# Substitutions in a minibinder against a group II intron maturase-specific domain-containing protein

The target was a bacterial group II intron maturase-specific domain-containing protein.

Target sequence: MKDPGSSFDFLGFTFRFDRSLYGAGRYLNIVPSAKSLKRARERIHALTIRRIQKPVEEVIDHVNRFLIGWGNYFSFGYPKVSFKTLDWYVQTRFSRFMRTRSHRHCRHLAGASLYRALMSKGLVYLHKRAVNSL

Starting binder sequence: MKLTFKERFKKHYKFDTPEQQEEFKKQQPEIVERVREEFAGRLTPDQQDFLEDIIENFRRAAESGESPEIQINILGEGLDELSEEVAEEAAQ

Predicted structure:
């Protein structure tokens, strides 16, 4: 159920008065809007489609450029849930992208998860960069 | 107009209180089983691999201590993307 007086979207954000989990009263919650997140997923999807014939390092570089810009814009307010969710989405995209390439399947790094392998190649994770604002 | 997986999960699962969050943790195997049943017989081998990647990320998020909200977002968003791929391939 929506409360028209308690939330609205503006400039790609959703502004909503939410209850504090630990205290009495409310605060102004400012998060990336659902539309902004959907557009981000669409962009990341386009950058990681399986038929791209580029080295994984180049794909990471393109995704990083988008993530850094998007994250800088949306670091205002309380983006933590959105940043973590998008970081996991990026992992899903790279899992699928790497699976397409793993007819060379021996490219699974010994003892390392996909997460650590992508981080070692320089993939940006928004939640690790997101402490610079409110 | 059908609800997305993300919307369906957010309507169905409650995690507003600590008690609901603890109950949600117990439901993860059931959630996975229902997801597999939803797609049973409808996926190519490649799409089946994608489903398992989505489920694995859902499990990894839970093991990493991510909130139920993030877990549901991950699962729902992945399944919505898979569902779109299935529909696109069927249309071709």
């Amino acid at each position: 159920m929506k409360d028209p007086g308690s939330s609205f979207d503006f400039l790609g954000f959703t502004f909503r008065f939410d209850r504090s989990l630990y205290g009495a009263g409310r605060y102004l919650n400012i998060v990336p809007s659902a539309k902004s997140l959907k557009r981000a997923r669409e962009r990341i999807h386009a950058l990681t489609i399986r038929r791209i014939q580029k080295p994984v390092e180049e794909v990471i570089d393109h995704v990083n450029r988008f993530l850094i810009g998007w994250g800088n814009y949306f670091s205002f307010g309380y983006p933590k849930v959105s940043f973590k969710t998008l970081d996991w989405y990026v992992q899903t995209r790279f899992s699928r992208f790497m699976r397409t390439r793993s007819h060379r399947h021996c490219r699974h790094l010994a003892g390392a998860s996909l997460y650590r392998a992508l981080m070692s190649k320089g993939l940006v994770y928004l939640h690790k960069r997101a402490v610079n604002s409110l | 107009m059908k609800l997305t997986f993300k919307e369906r999960f957010k309507k169905h699962y409650k995690f507003d209180t600590p008690e609901q969050q603890e109950e949600f943790k117990k439901q993860q195997p059931e959630i996975v089983e229902r997801v597999r049943e939803e797609f049973a017989g409808r996926l190519t081998p490649d799409q089946q691999d994608f489903l398992e990647d989505i489920i694995e990320n859902f499990r990894r998020a839970a093991e990493s201590g991510e909130s139920p909200e993030i877990q549901i977002n991950i699962l729902g968003e992945g399944l919505d993307e898979l569902s779109e791929e299935v529909a696109e391939e069927a249309a071709q």

All structures and binding changes described here were computational predictions, not measurements.

## D53L/E77Q/E81L

D53L/E77Q/E81L was predicted to destabilize the complex greatly, so the starting binder remained the working design. Binder D53 in helix 3 had formed a salt bridge with target R99, while E77 and E81 in helix 4 had paired with target R41 and R93. Without these acids the binder could not be placed reliably, suggesting that some of this charge pairing mattered.

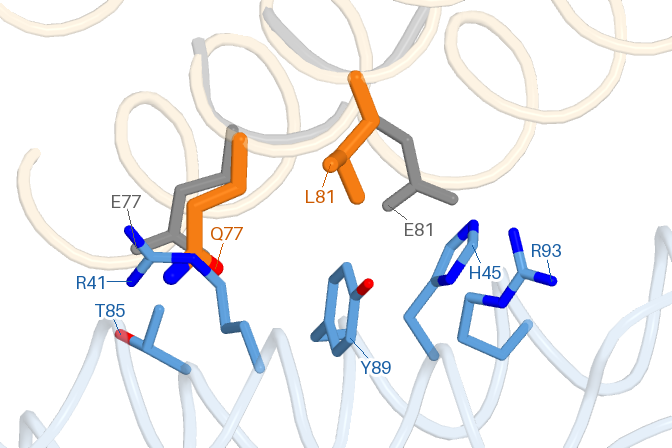
E81L and E77Q overlaid on the earlier pose near target R41, Y89 and R93, with old side chains gray, new ones orange and target residues blue. Throughout, dashed lines are the polar contacts of just the one model drawn; the text goes by what most predictions agree on, which may be fewer bonds.

## D53E

Adding D53E was expected to weaken binding. The longer acid kept the hydrogen bond to target S95 and the salt bridge to R99, but binder D49 lost hold of R99, and binder D46 lost its backbone hydrogen bond to target R96. The extra length may have unsettled these neighbors.

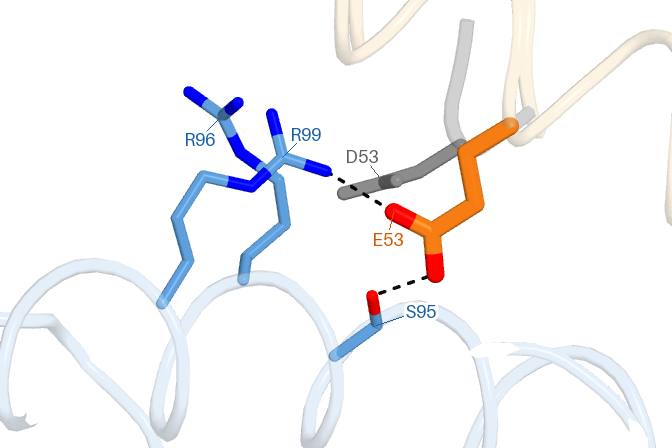
D53E beside target S95, R96 and R99.

## N57K

With N57K, predicted binding deteriorated sharply. Binder N57 in helix 3 had rested against target W88 and hydrogen-bonded to T92. Lysine kept only the W88 contact, the binder shifted, and its D46 lost the salt bridges to target R50 and R96. In this background, the longer, charged side chain seemed hard to accommodate.

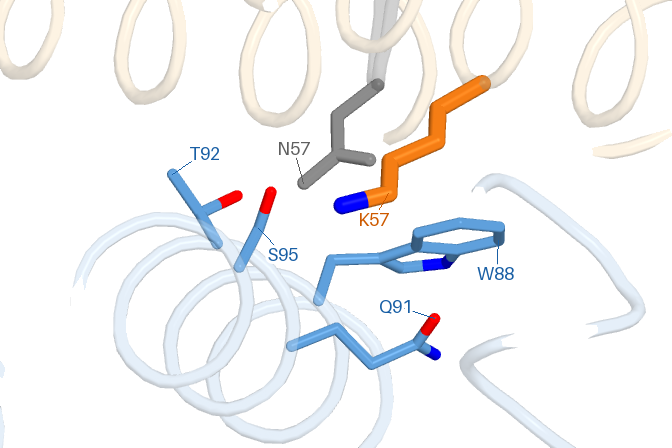
N57K among target W88, Q91, T92 and S95.

## A61Y

A61Y strongly destabilized the modelled complex. The small binder alanine in helix 3 had sat against target W88, and with tyrosine no dependable binding arrangement emerged. There was probably no room for an aromatic ring.

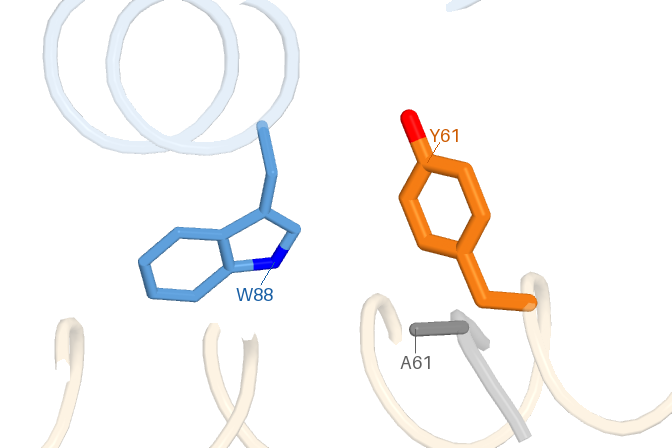
A61Y next to target W88.

## E81Q

Introducing E81Q made predicted binding weaker. Binder E81 had hydrogen-bonded to target Y89 and formed a salt bridge with R93. Glutamine kept the Y89 bond and added one to target H45, but lost R93. A neutral hydrogen bond apparently could not replace the charge pair.

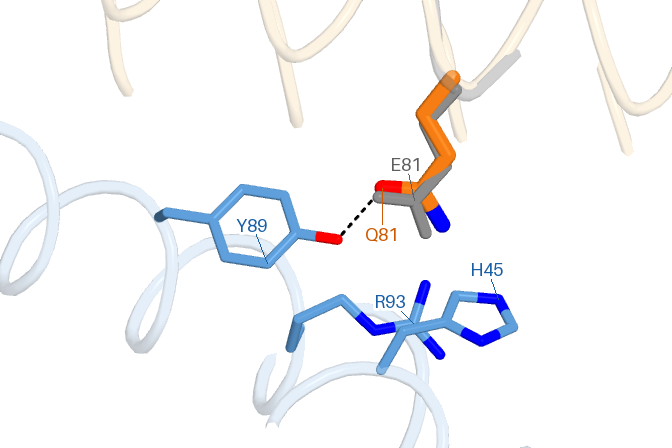
E81Q with target H45, Y89 and R93.

## F50W/N57I/E81L

For F50W/N57I/E81L, computed binding fell far below that of the working design. In binder helix 3, W50 stayed against target R96 but exchanged its T92 contact for a hydrogen bond to S95, while I57 lay against target W88, Q91 and T92 without the former hydrogen bond. Binder L81 touched target Y89 but gave up the R93 salt bridge, a plausible contributor given E81Q.

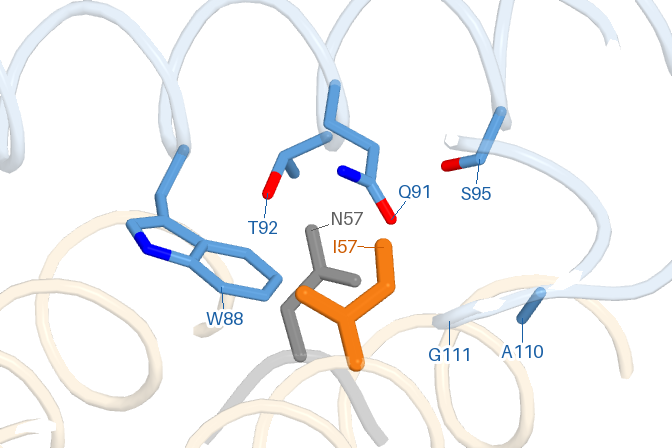
N57I among target W88, Q91, T92 and S95.

## D46N/D53Q/E81Q

D46N/D53Q/E81Q was predicted to leave the complex much less stable. The binder's acids had paired with target R50, R96, R99 and R93, and the amide version had no trustworthy placement. Since amides can still hydrogen-bond, the missing charge was the likelier cause.

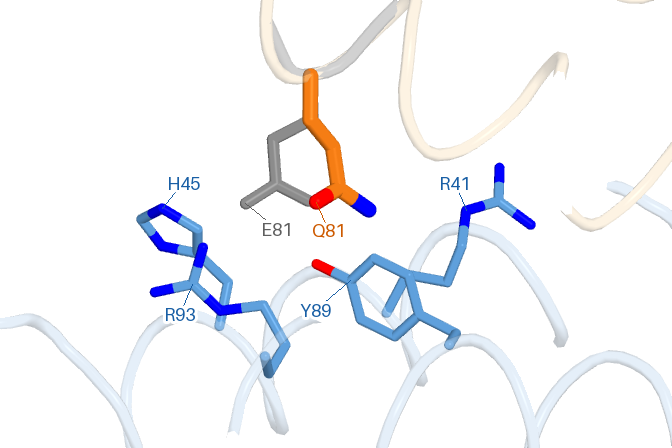
E81Q overlaid on the earlier pose near target R41, H45, Y89 and R93.

## D46H

Adding D46H was expected to make binding far weaker. Binder D46 in helix 3 had bridged target R50 and R96, and with histidine the binder's position became uncertain. A bulkier, mostly neutral ring was presumably a poor partner for those arginines.

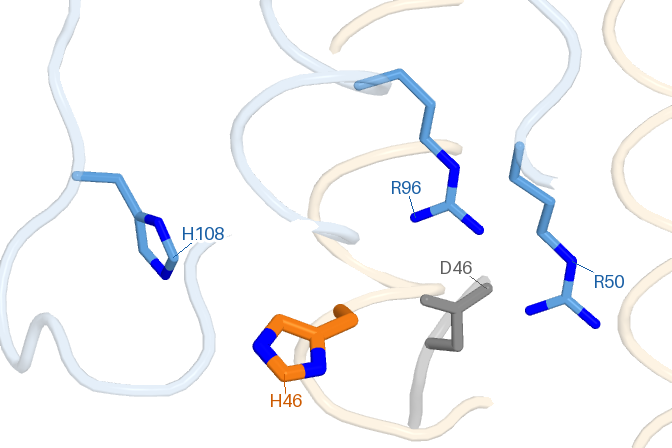
D46H near target R50, R96 and H108.

## E81D

With E81D, predicted binding improved, and this became the working design. The shorter acid kept the salt bridge to target R93 and the hydrogen bond to Y89, and now also lay against Y89. Binder E77 gained contact with that tyrosine and D53 with target R99, although binder D46 lost its backbone hydrogen bond. Aspartate may have let helix 4 settle closer without sacrificing charge.

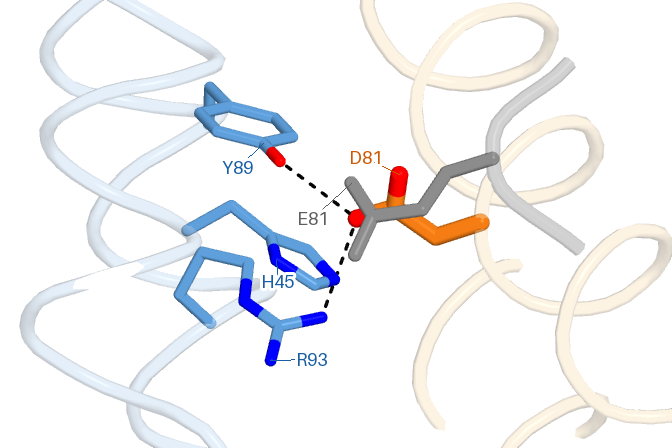
E81D with target H45, Y89 and R93.

## I74T

I74T greatly destabilized the computed complex. Binder I74 in helix 4 had pressed against target W88, whereas threonine only grazed target R41. The binder shifted, bringing its I70 against target A34 and L37. Hydrophobic contact with W88 probably helped hold the helix in register.

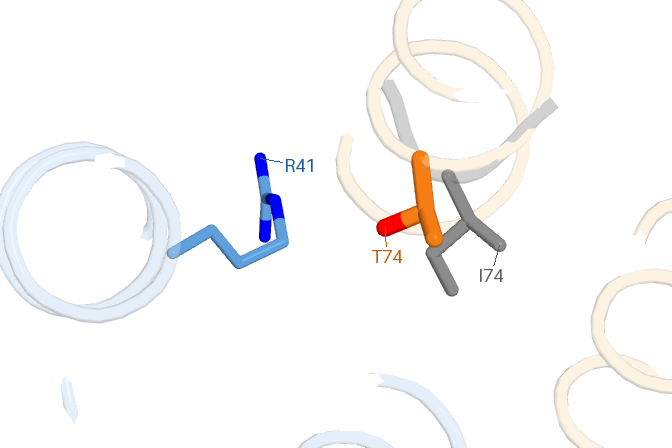
I74T near target R41, with the old binder overlaid on the new pose.

## E56P/R60S/E66M

Introducing E56P/R60S/E66M made predicted binding much weaker. In the binder's loop, M66 still touched target K84 but lost the glutamate's salt bridge to it and hydrogen bond to W88. Binder S60 retained target W88 but no longer reached G111. Binder P56 met target A110, though proline may have strained helix 3. The separate costs could not be distinguished.

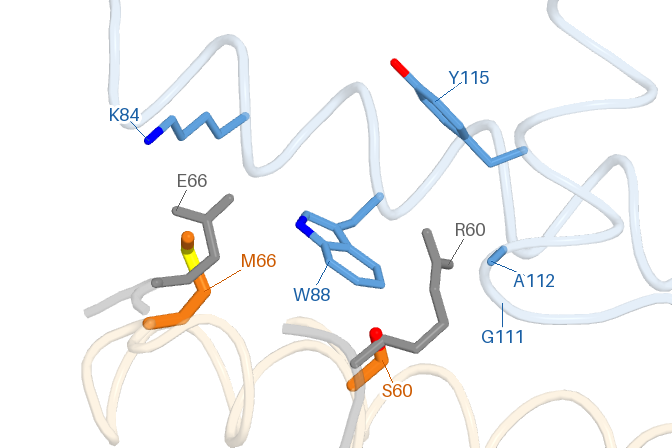
R60S and E66M near target K84, W88 and G111.

## I54D

With I54D, modelled binding deteriorated steeply, and no reliable complex was obtained. Binder I54 in helix 3 had only brushed target T92, so direct contacts did not explain the result. A charge here may have disrupted the binder's own packing.

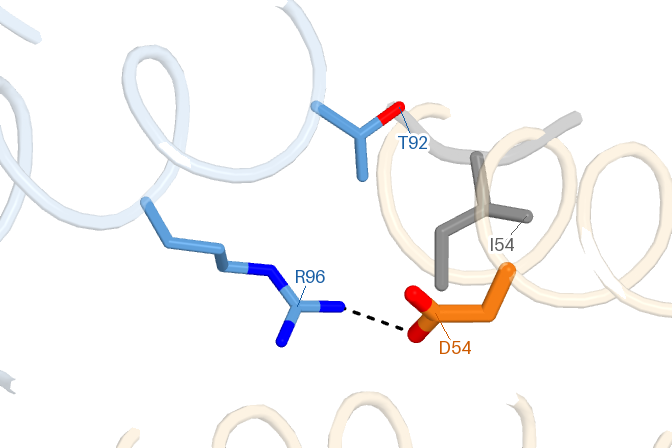
I54D near target T92 and R96.

## F50W/I74T/E85A

F50W/I74T/E85A was predicted to destabilize the complex severely, leaving its geometry unresolved. Binder F50 had contacted target T92 and R96, I74 had met target W88, and E85 in helix 4 had paired with target R96. I74T had been damaging alone, so this design said little about the other substitutions.

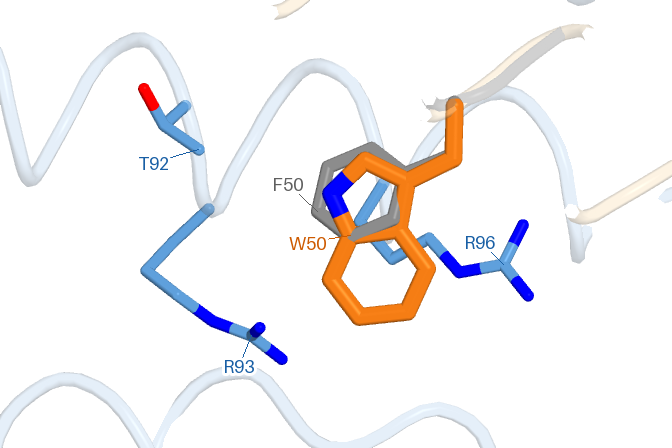
F50W overlaid on the earlier pose near target T92, R93 and R96.

## F50L/I70V/E77T

Adding F50L/I70V/E77T was expected to loosen binding greatly. Binder L50 kept target R96 but lost T92, and binder T77 still touched target R41 but lost the salt bridge and the Y89 contact. V70 in binder helix 4 preserved the contacts with target V81 and K84, making the other substitutions the likelier causes.

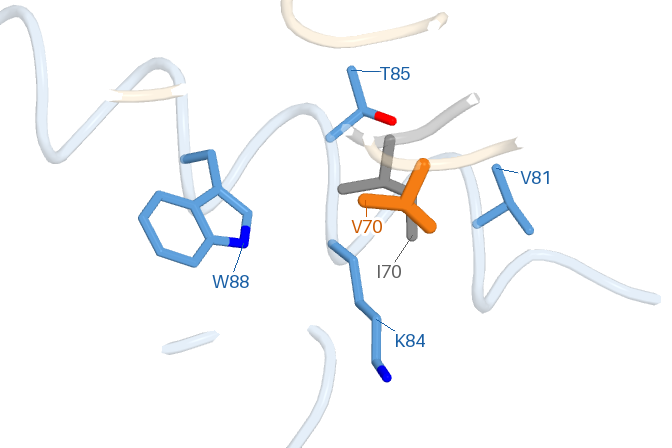
I70V among target V81, K84, T85 and W88.

## K6W/N57K/E77M

With K6W/N57K/E77M, predicted binding improved, and all three joined E81D in the working design. Binder K6 in helix 1 had put a positive charge near target R41, whereas tryptophan lay against target L37 and K38. Binder M77 spread across target L37, R41, T85 and Y89, while binder D81 took over the salt bridge to R41.

Binder K57 now contacted target W88, Q91 and T92 and hydrogen-bonded to S95, although binder D53 lost its pairing with target R99. N57K alone had fared very poorly in the starting binder, so its effect either depended on the background or was outweighed here. No single substitution could be credited.

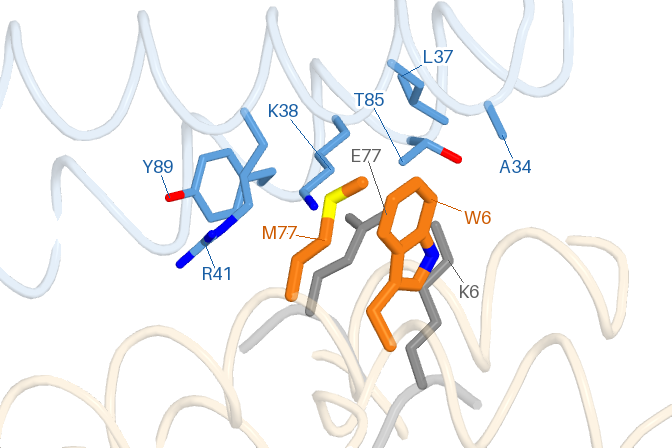
E77M and K6W near target L37, K38, R41, T85 and Y89.

## E7D

E7D left the predicted stability of the complex about unchanged and was not kept. Binder E7 in helix 1 had scarcely reached target K38, whereas aspartate formed a salt bridge with it. Such a pair may add little at the edge of an interface, where water competes for both charges.

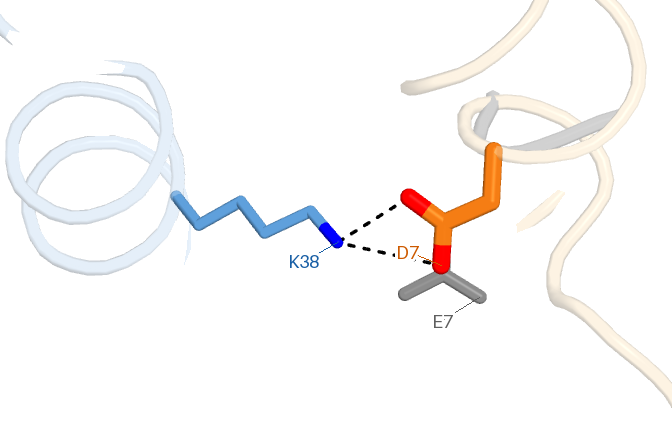
E7D beside target K38.

## R60L/D80W/E85Y

Introducing R60L/D80W/E85Y made computed binding weaker. Binder L60 kept target W88 but lost G111, and binder Y85 replaced salt bridges to target R50 and R96 with a hydrogen bond to R50. W80 in binder helix 4 leaned on target R41, which aspartate had only skimmed, but binder W6 came away from target L37 and K38. The new packing apparently did not repay these losses.

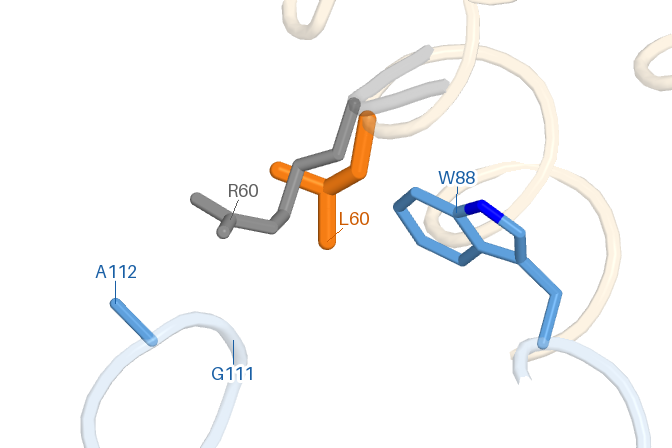
R60L near target W88, G111 and A112.

## D53E/I70V/G78L

With D53E/I70V/G78L, predicted binding held roughly steady, and the working design was retained. Binder E53 restored the salt bridge to target R99, and V70 kept its predecessor's contacts. L78 in binder helix 4 reached target Y89 and T92, where glycine had made no lasting contact. These gains may have been offset as binder F50 lost target T92 and binder K57 lost target Q91.

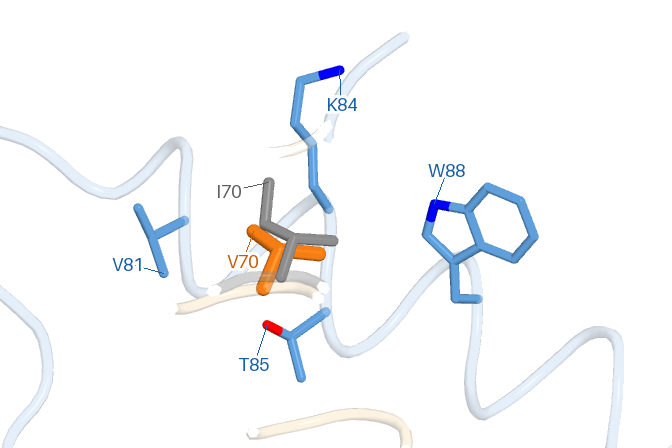
I70V beside target V81, K84, T85 and W88.

## K6W/N57K/E77M/E81D

The best design carried K6W/N57K/E77M/E81D. It was predicted to bind far better than the starting binder, with a confidently modelled interface.

Final binder sequence: MKLTFWERFKKHYKFDTPEQQEEFKKQQPEIVERVREEFAGRLTPDQQDFLEDIIEKFRRAAESGESPEIQINILGMGLDDLSEEVAEEAAQ

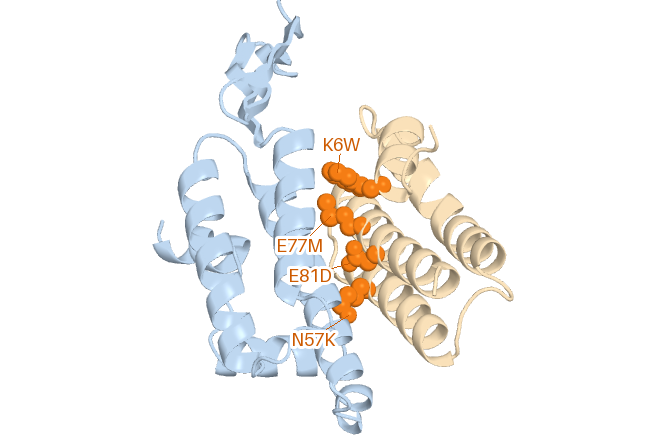
The whole final complex, with the target pale blue, the binder pale orange and the K6W/N57K/E77M/E81D side chains as orange spheres.

The predictions favored a binder that met the target's arginines with acids from helices 3 and 4. The clearest cases were binder D46, facing target R96, and position 81, facing target R93, where aspartate surpassed glutamate and glutamine fell short. Binder D49 and E85 extended this network, and E66 paired with target K84, though none was tested alone.

Around target W88, the predictions favored a small residue at binder position 61 and a hydrophobic one at 74, with F50 and I54 retained nearby. Large nonpolar side chains at binder positions 6 and 77 suited the surface around target L37, but were supported only as a set with K57. The changes to avoid were neutralizing the binder's acids at 46 or 81, crowding position 61, making 54 or 74 polar, and adding N57K alone to the starting binder.